Q: The target is cytidine deaminase from the Patescibacteria group, possibly one domain of it: MLENKKMEELGQEEQTLIKKALEAQKESYCPYSNYPVGAAVLSENGNIYIGWNAETVSFNQSVHAEQSAIMRMPKKDRKIKMLAFVSRDGGAPCGHCRQIISEFGNPNTKILGLTTKDNSVTITTLEEILPLPMPTGKGAL

The starting minibinder is: DLHKKIADIVDKYGKDDKFFAMYLMVMLYDELKDNKNASKKEVDKKAKELALKYEDYKEEYLV

Modelled complex:
Amino acid sequence: MLENKKMEELGQEEQTLIKKALEAQKESYCPYSNYPVGAAVLSENGNIYIGWNAETVSFNQSVHAEQSAIMRMPKKDRKIKMLAFVSRDGGAPCGHCRQIISEFGNPNTKILGLTTKDNSVTITTLEEILPLPMPTGKGAL
Amino acid sequence: DLHKKIADIVDKYGKDDKFFAMYLMVMLYDELKDNKNASKKEVDKKAKELALKYEDYKEEYLV
């Protein structure tokens, strides 16, 4: 289930979403961390929403890229089919972002992480990064 | 720099409500991206306008 591929090996939908996340990364405002992150969310209705990290003096790391993208989704279109994020070192979304993604996604929601230092893409699902058997039931806790 | 001006305004108005601070960070940029030369006074005015919409946003998007 956890896979590493080159961008060219992905389907068009995945490539398009990663390209949107790369464009979003350029808007990053990270003067304190110097670690730009971009994200793009594909809704179940086929619309794309983008986000980037932004920092302030008082509210260091005030908005993560993933959360920024989700905050731009209107309520009627806030069901996540796929999410892409782009960073230098890759990895998985942070625990808080995983929680937010689980609120609006499903176990099969695809998560793509582009690691820009080597251009590799990590492919996983919400179910795989949330070790609970029913991730959508997390809101009941 | 527009991002810096937005960050300064968010620090001014967002101290007591983290979600409001995030809302301002996201929405101010979207409102002002076509006016990257906006003055700090213009950013402040837009922030006050967005603040009037915050409770509706909170109920609609993150409930």

A: All structures and changes in binding here are a computational model's predictions, not measurements.

Q: What comes of Ala7→Met + Tyr29→Phe in the binder? Ala7 rests on target Tyr29, while the binder's own Tyr29 hydrogen-bonds to target Glu27 and packs against Trp52.

A: The candidate ranks lower than the start, with no reliable binding pose. Phenylalanine lacks the hydrogen-bonding hydroxyl and methionine may crowd helix 1, but either could be responsible.

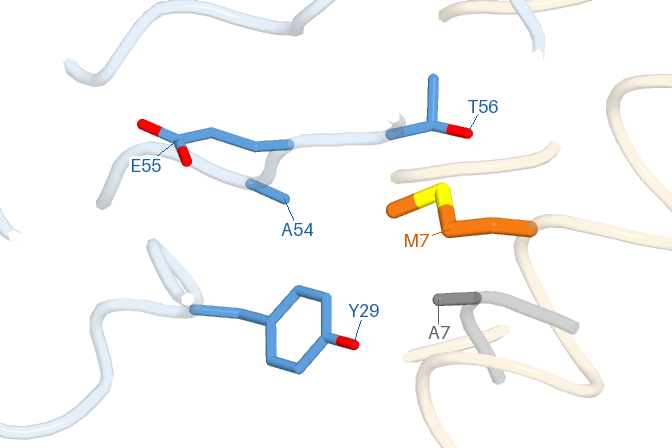
Ala7→Met near target Tyr29 and Thr56, with the old side chain gray, the new one orange and target residues blue. Only one of the repeated predictions is pictured each time, with dashes for its possible hydrogen bonds; the text counts only contacts that most of the models share.

Q: Met22, in helix 2, lies against target Phe59, Val63, Gln67 and Met71. What about Met22→Asn?

A: It ranks higher and becomes the current lead. Asn22 still touches target Val63 and Met71 and hydrogen-bonds to Gln67. Binder Gly14, Lys15 and Lys18 gain hydrogen bonds to target Asn60 or Gln61. A small amide probably suits this partly polar site and lets the neighboring loop settle.

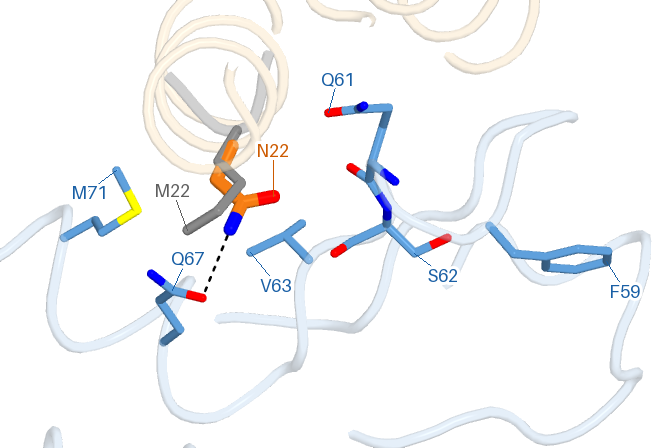
Met22→Asn among target Phe59, Val63, Gln67 and Met71.

Q: And Phe19→Ala + Tyr57→Ala? Both rings pack on target Met71, and Tyr57 also hydrogen-bonds to its backbone.

A: This ranks far lower. Neither alanine keeps a steady contact, and binder Tyr61 loses target Ile70 and Phe104. Removing both rings likely dismantles the hydrophobic cover around Met71.

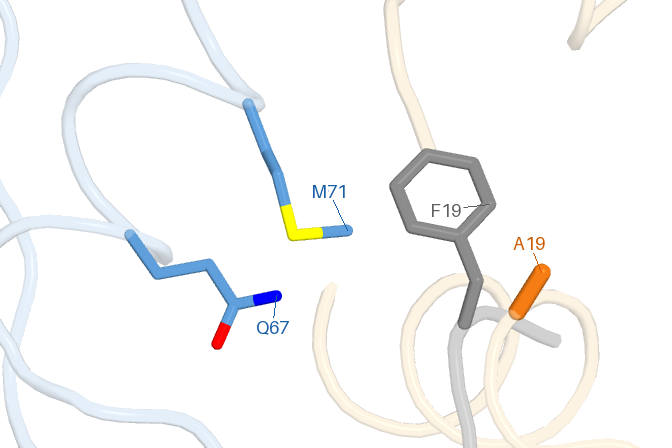
Phe19→Ala beside target Gln67 and Met71.

Q: Asp11 hydrogen-bonds to target Thr56, Ser58 and the Val57 backbone, and Asp30 forms a salt bridge with target Arg72. How does Asp11→Ser + Asp30→Tyr fare?

A: Far lower than the current lead, and the model cannot place it confidently. Losing either carboxylate could remove a polar anchor.

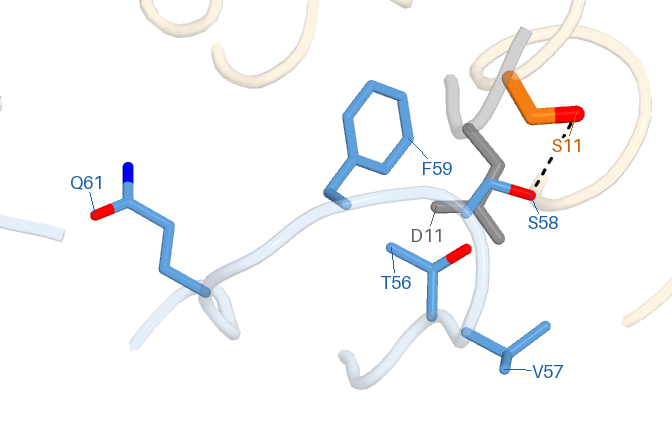
Asp11→Ser near target Thr56, Val57 and Ser58.

Q: What about Ala21→Thr + Met25→Tyr in helix 2? Ala21 touches target Gln61, and Met25 sits on target Ala54, Thr56 and Val63.

A: The pair ranks lower. Thr21 only grazes the target, Tyr25 loses Thr56, and binder Gly14 and Lys18 give up hydrogen bonds. The bulkier side chains may disturb a close fit.

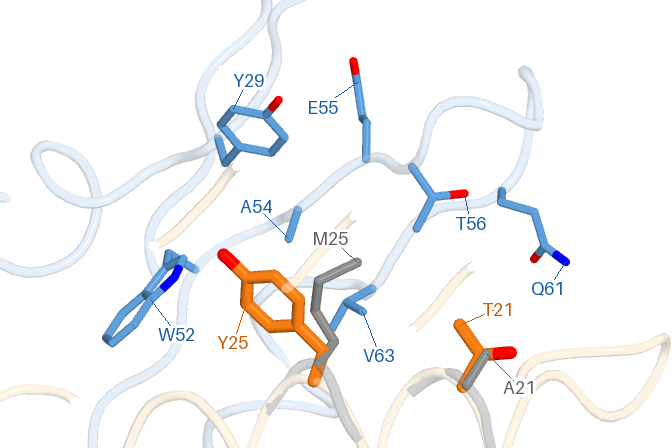
Ala21→Thr + Met25→Tyr near target Ala54, Thr56, Gln61 and Val63.

Q: Loop residues Gly14 and Lys15 hydrogen-bond through their backbones to target Gln61. What does Gly14→Leu + Lys15→Tyr do?

A: It ranks about level, so the current lead stays. Both new residues merely brush Gln61, suggesting that those backbone bonds are dispensable or their loss is offset.

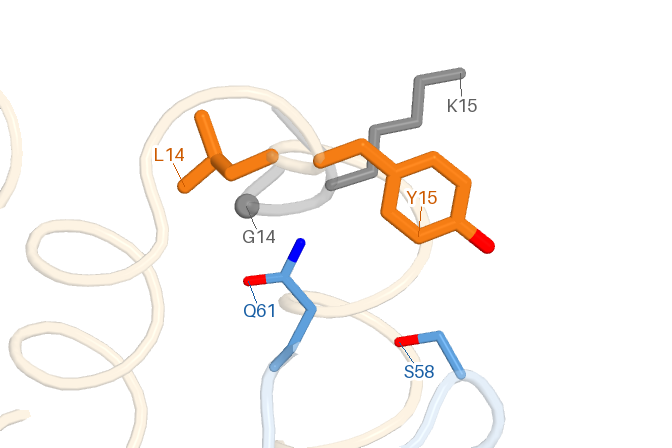
Gly14→Leu + Lys15→Tyr beside target Ser58 and Gln61.

Q: Take Asp11→Ala + Tyr57→Thr. Asp11 bonds to the target's Thr56 loop, and Tyr57 holds target Met71.

A: The ranking falls far lower, with no dependable pose. Alanine's side chain cannot hydrogen-bond and threonine lacks tyrosine's reach, so two separate patches may weaken together.

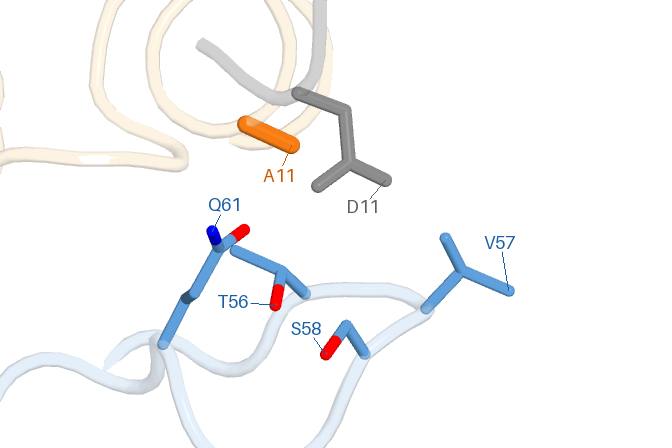
Asp11→Ala near target Thr56, Val57 and Ser58.

Q: And Asp11→Ile + Tyr61→Trp? Asp11 has those same loop bonds, while Tyr61, in helix 3, packs on target Ile70, Met71, Arg78 and Phe104, its backbone bonding to Arg78.

A: This one ranks lower. Ile11 touches target Thr56 and Val57, and Trp61 keeps the packing partners, but both positions lose their hydrogen bonds. Hydrophobic contact apparently does not compensate.

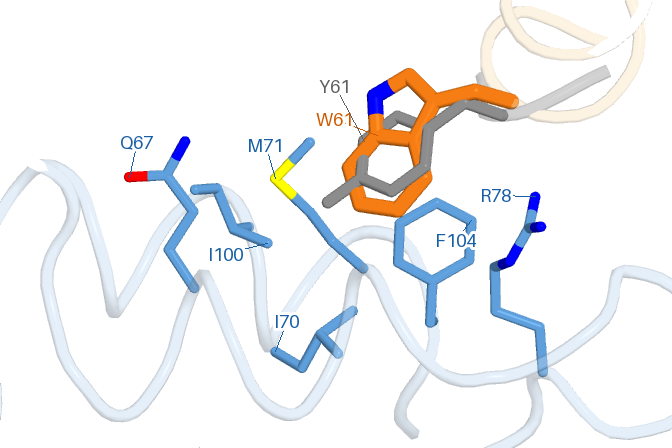
Tyr61→Trp among target Ile70, Met71, Arg78 and Phe104.

Q: Lys4, in helix 1, leans on target Tyr29. How does Lys4→Ile do?

A: It ranks lower. Isoleucine touches the same ring, so the contacts leave the drop unexplained.

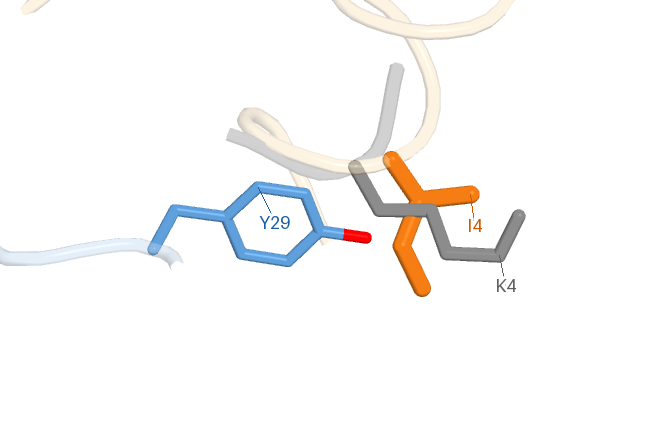
Lys4→Ile beside target Tyr29.

Q: What happens with Asp30→Asn + Tyr61→Asp? Asp30 pairs with target Arg72, and Tyr61 fills the patch around target Phe104.

A: The candidate ranks far lower, and its placement becomes uncertain. One mutation neutralizes a salt-bridge partner and the other puts charge on a largely hydrophobic patch, so both are plausible causes.

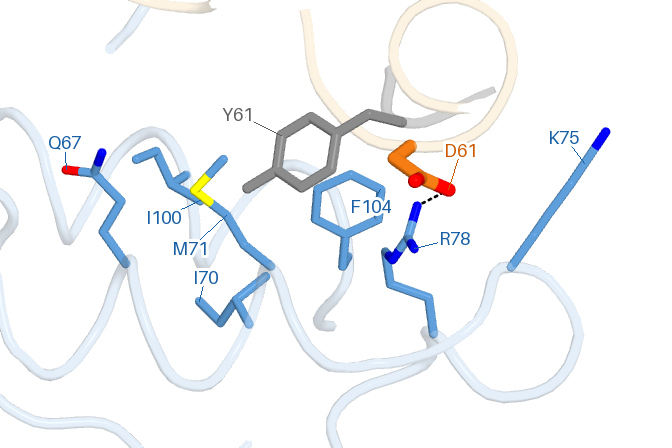
Tyr61→Asp near target Ile70, Met71, Arg78 and Phe104.

Q: How about Tyr61→Phe + Leu62→His? Tyr61 occupies that patch, and Leu62, in the tail, scarcely reaches target Glu103.

A: Together they rank higher, and both enter the current lead. Phe61 packs on target Met71, Arg78 and Phe104, His62 hydrogen-bonds to Glu103, and binder Glu60 gains a salt bridge to Arg78. Keeping a ring while adding polar pairings probably helps, though the credit cannot be divided.

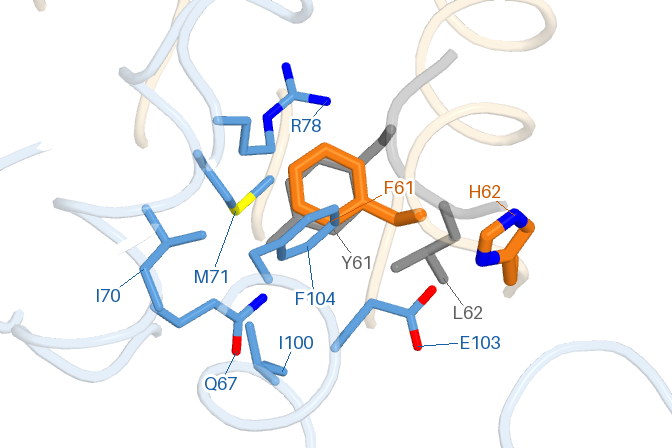
Tyr61→Phe + Leu62→His near target Met71, Arg78, Glu103 and Phe104.

Q: His62 now packs against and bonds to target Glu103. What about His62→Tyr?

A: That ranks lower. Tyr62 finds no steady partner, and binder Glu60 loses its salt bridge. Histidine's shorter ring seems better placed to donate a hydrogen bond here.

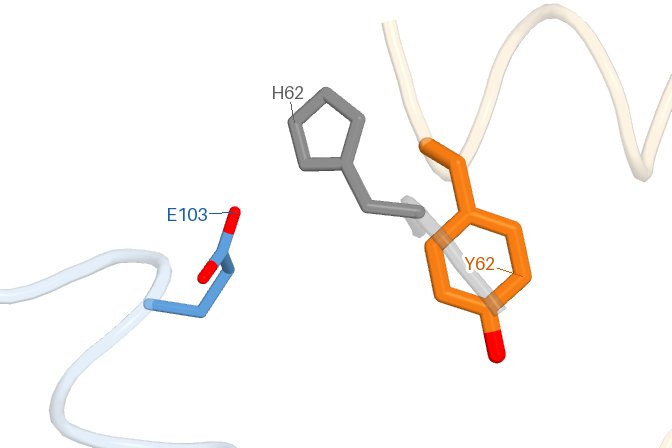
His62→Tyr beside target Glu103.

Q: And Asp11→Gln + Phe61→Ile? Asp11 bonds to target Thr56 and the Val57 backbone, while Phe61 contacts target Met71, Arg78 and Phe104.

A: They rank far lower, without a trustworthy pose. Branched isoleucine may fill the ring's space poorly, and glutamine changes both length and charge.

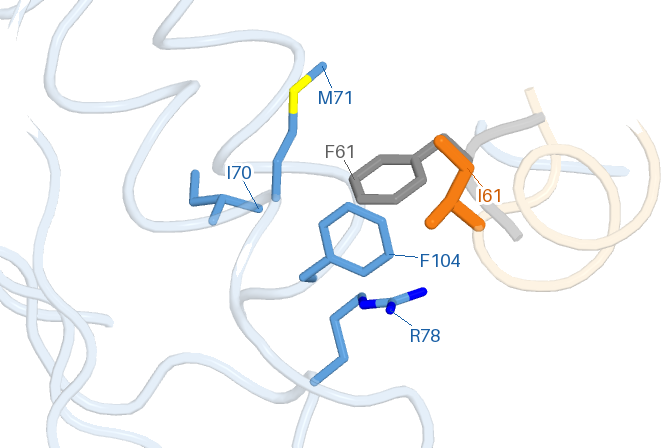
Phe61→Ile among target Ile70, Met71, Arg78 and Phe104.

Q: Glu60, in helix 3, touches target Lys75 and forms the salt bridge with Arg78. What does Glu60→Val do?

A: It drops far lower. Val60 touches both residues and also target Phe104, but cannot form the bridge. Complementary charge probably matters more here than added packing.

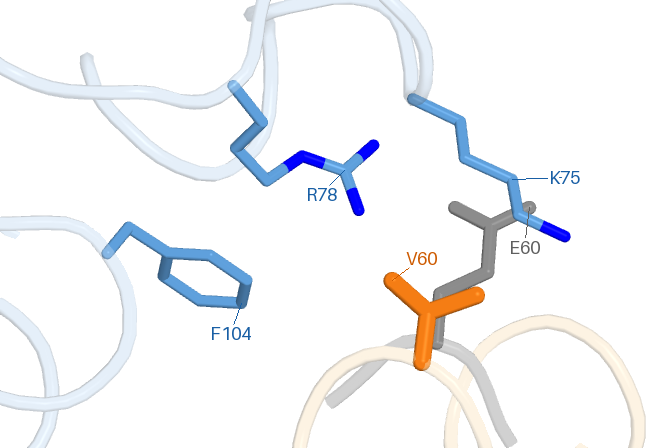
Glu60→Val near target Lys75, Arg78 and Phe104.

Q: In helix 1, His3 packs on target Tyr29 and bonds to the Glu27 backbone, and Ala7 touches target Thr56. What about His3→Tyr + Ala7→Val?

A: This ranks higher, and the current lead takes both mutations. Tyr3 packs on target Tyr29 and Ala54 and hydrogen-bonds to Trp52, while Val7 stays on Thr56. The longer ring and fuller packing may outweigh binder Val10 and Asp11 losing contact with Thr56.

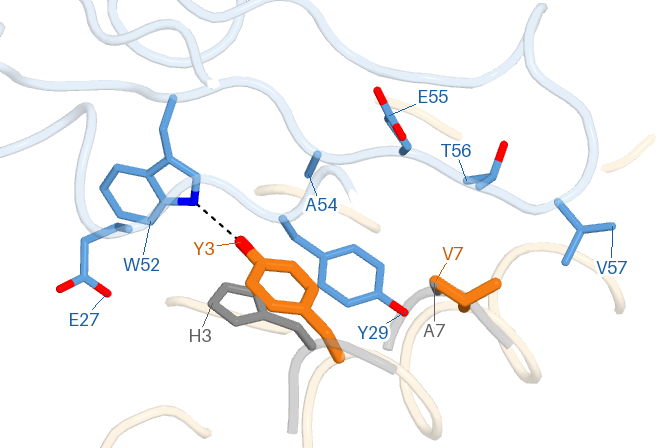
His3→Tyr + Ala7→Val near target Tyr29, Trp52, Ala54 and Thr56.

Q: How does Glu60→Pro fare, with Glu60 still touching target Lys75 and paired with Arg78?

A: Far lower, and no convincing pose emerges. Like valine, proline removes the charge, and it may also distort helix 3.

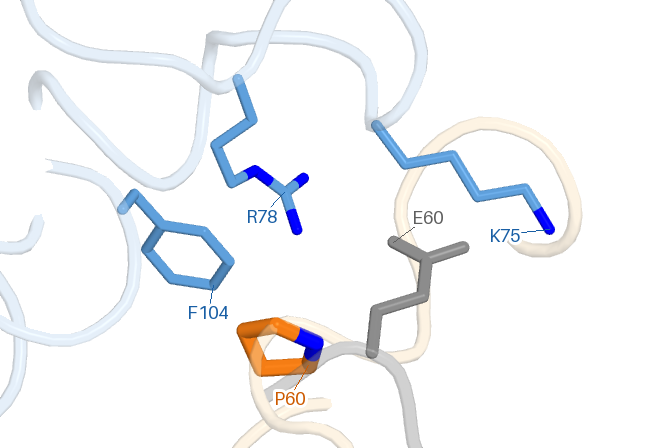
Glu60→Pro near target Lys75 and Arg78.

Q: Phe61 now rests on target Ile70, Met71, Arg78 and Phe104. And Phe61→Leu?

A: Leucine ranks far lower. It keeps only Arg78 and Phe104, and binder Asn22 and His62 lose hydrogen bonds. A broad ring appears necessary to span this patch and steady the nearby contacts.

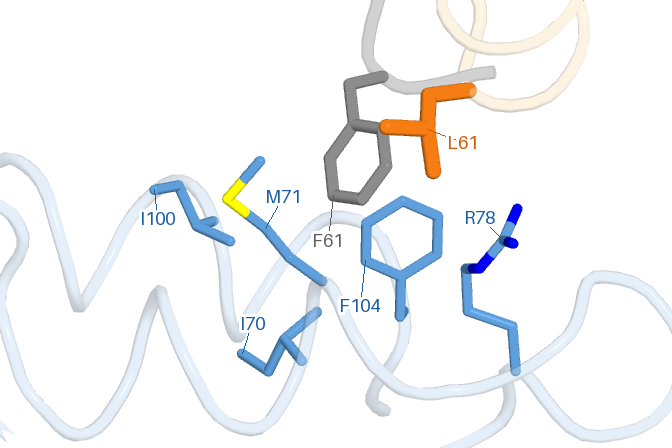
Phe61→Leu among target Ile70, Met71, Arg78 and Phe104.

Q: What of Ala21→Ser + Asp30→His, where Ala21 touches target Gln61 and Asp30 pairs with target Arg72?

A: The pair ranks far lower, with its pose in doubt. Losing the acid opposite Arg72 is a likely cause, though serine could contribute.

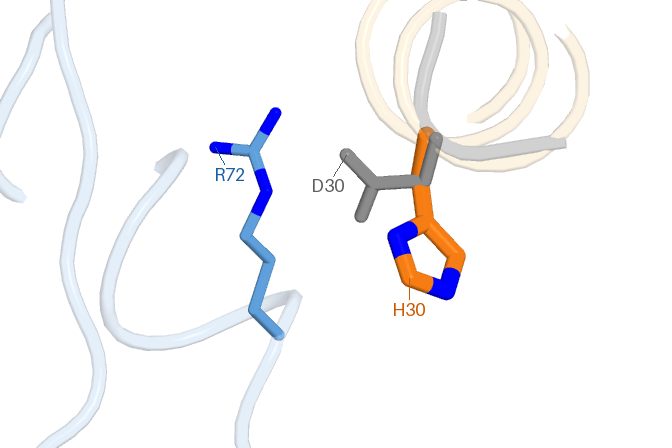
Asp30→His near target Arg72, with the variant laid onto the earlier design's pose.

Q: Tyr3 packs on target Tyr29 and Ala54 and bonds to Trp52. What happens with Tyr3→Phe?

A: It ranks far lower. Phe3 keeps the packing but loses the Trp52 bond, and binder Asn22 loses its bond to the target's Ser62 backbone. Since only a hydroxyl is removed, that group's hydrogen bond probably matters greatly.

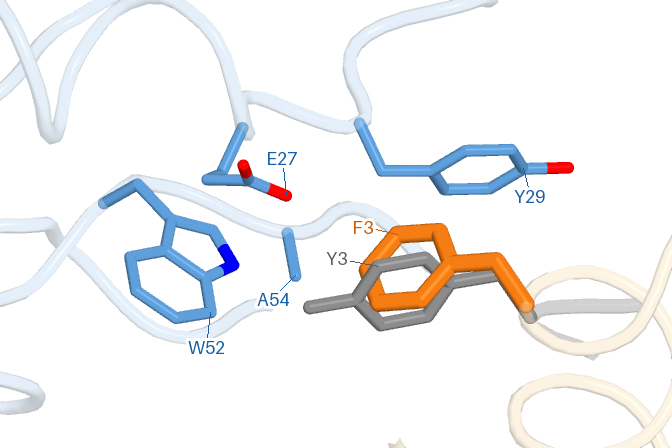
Tyr3→Phe near target Tyr29, Trp52 and Ala54.

Q: Which design is best overall?

A: The one carrying His3→Tyr + Ala7→Val + Met22→Asn + Tyr61→Phe + Leu62→His ranks far higher than the start, with a confidently predicted interface. Its sequence is: DLYKKIVDIVDKYGKDDKFFANYLMVMLYDELKDNKNASKKEVDKKAKELALKYEDYKEEFHV

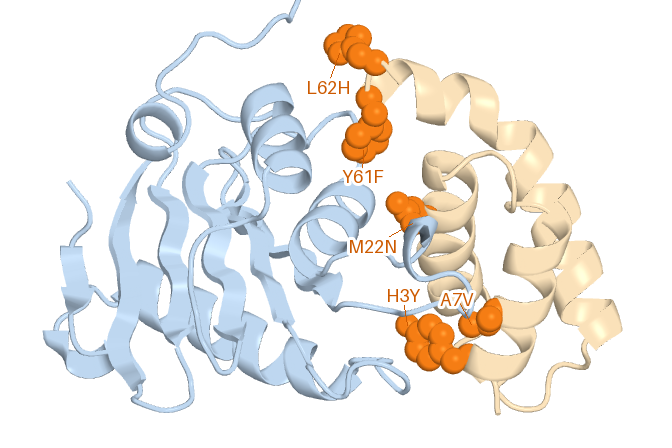
The whole final complex, with the target pale blue, the binder pale orange and side chains that differ from the start as orange spheres.

Q: What does this target want from a binder?

A: The predictions favor aromatic packing supported by well-placed polar groups. Single mutations give the clearest evidence, supporting tyrosine at binder position 3 to bond to target Trp52, asparagine at 22 by target Gln67, and lysine over isoleucine at 4. They also support an acid at 60 facing target Arg78, an aromatic ring at 61 against target Met71 and Phe104, and histidine at 62 for target Glu103.

Paired mutations suggest, less firmly, keeping binder Phe19 and Tyr57 around target Met71, Asp30 opposite target Arg72, and binder Val7, Asp11, Ala21, Met25 and Tyr29. Positions 14 and 15 look tolerant. The predictions argue against removing the hydroxyl at 3, neutralizing the salt bridges, or replacing interface rings with smaller aliphatic side chains.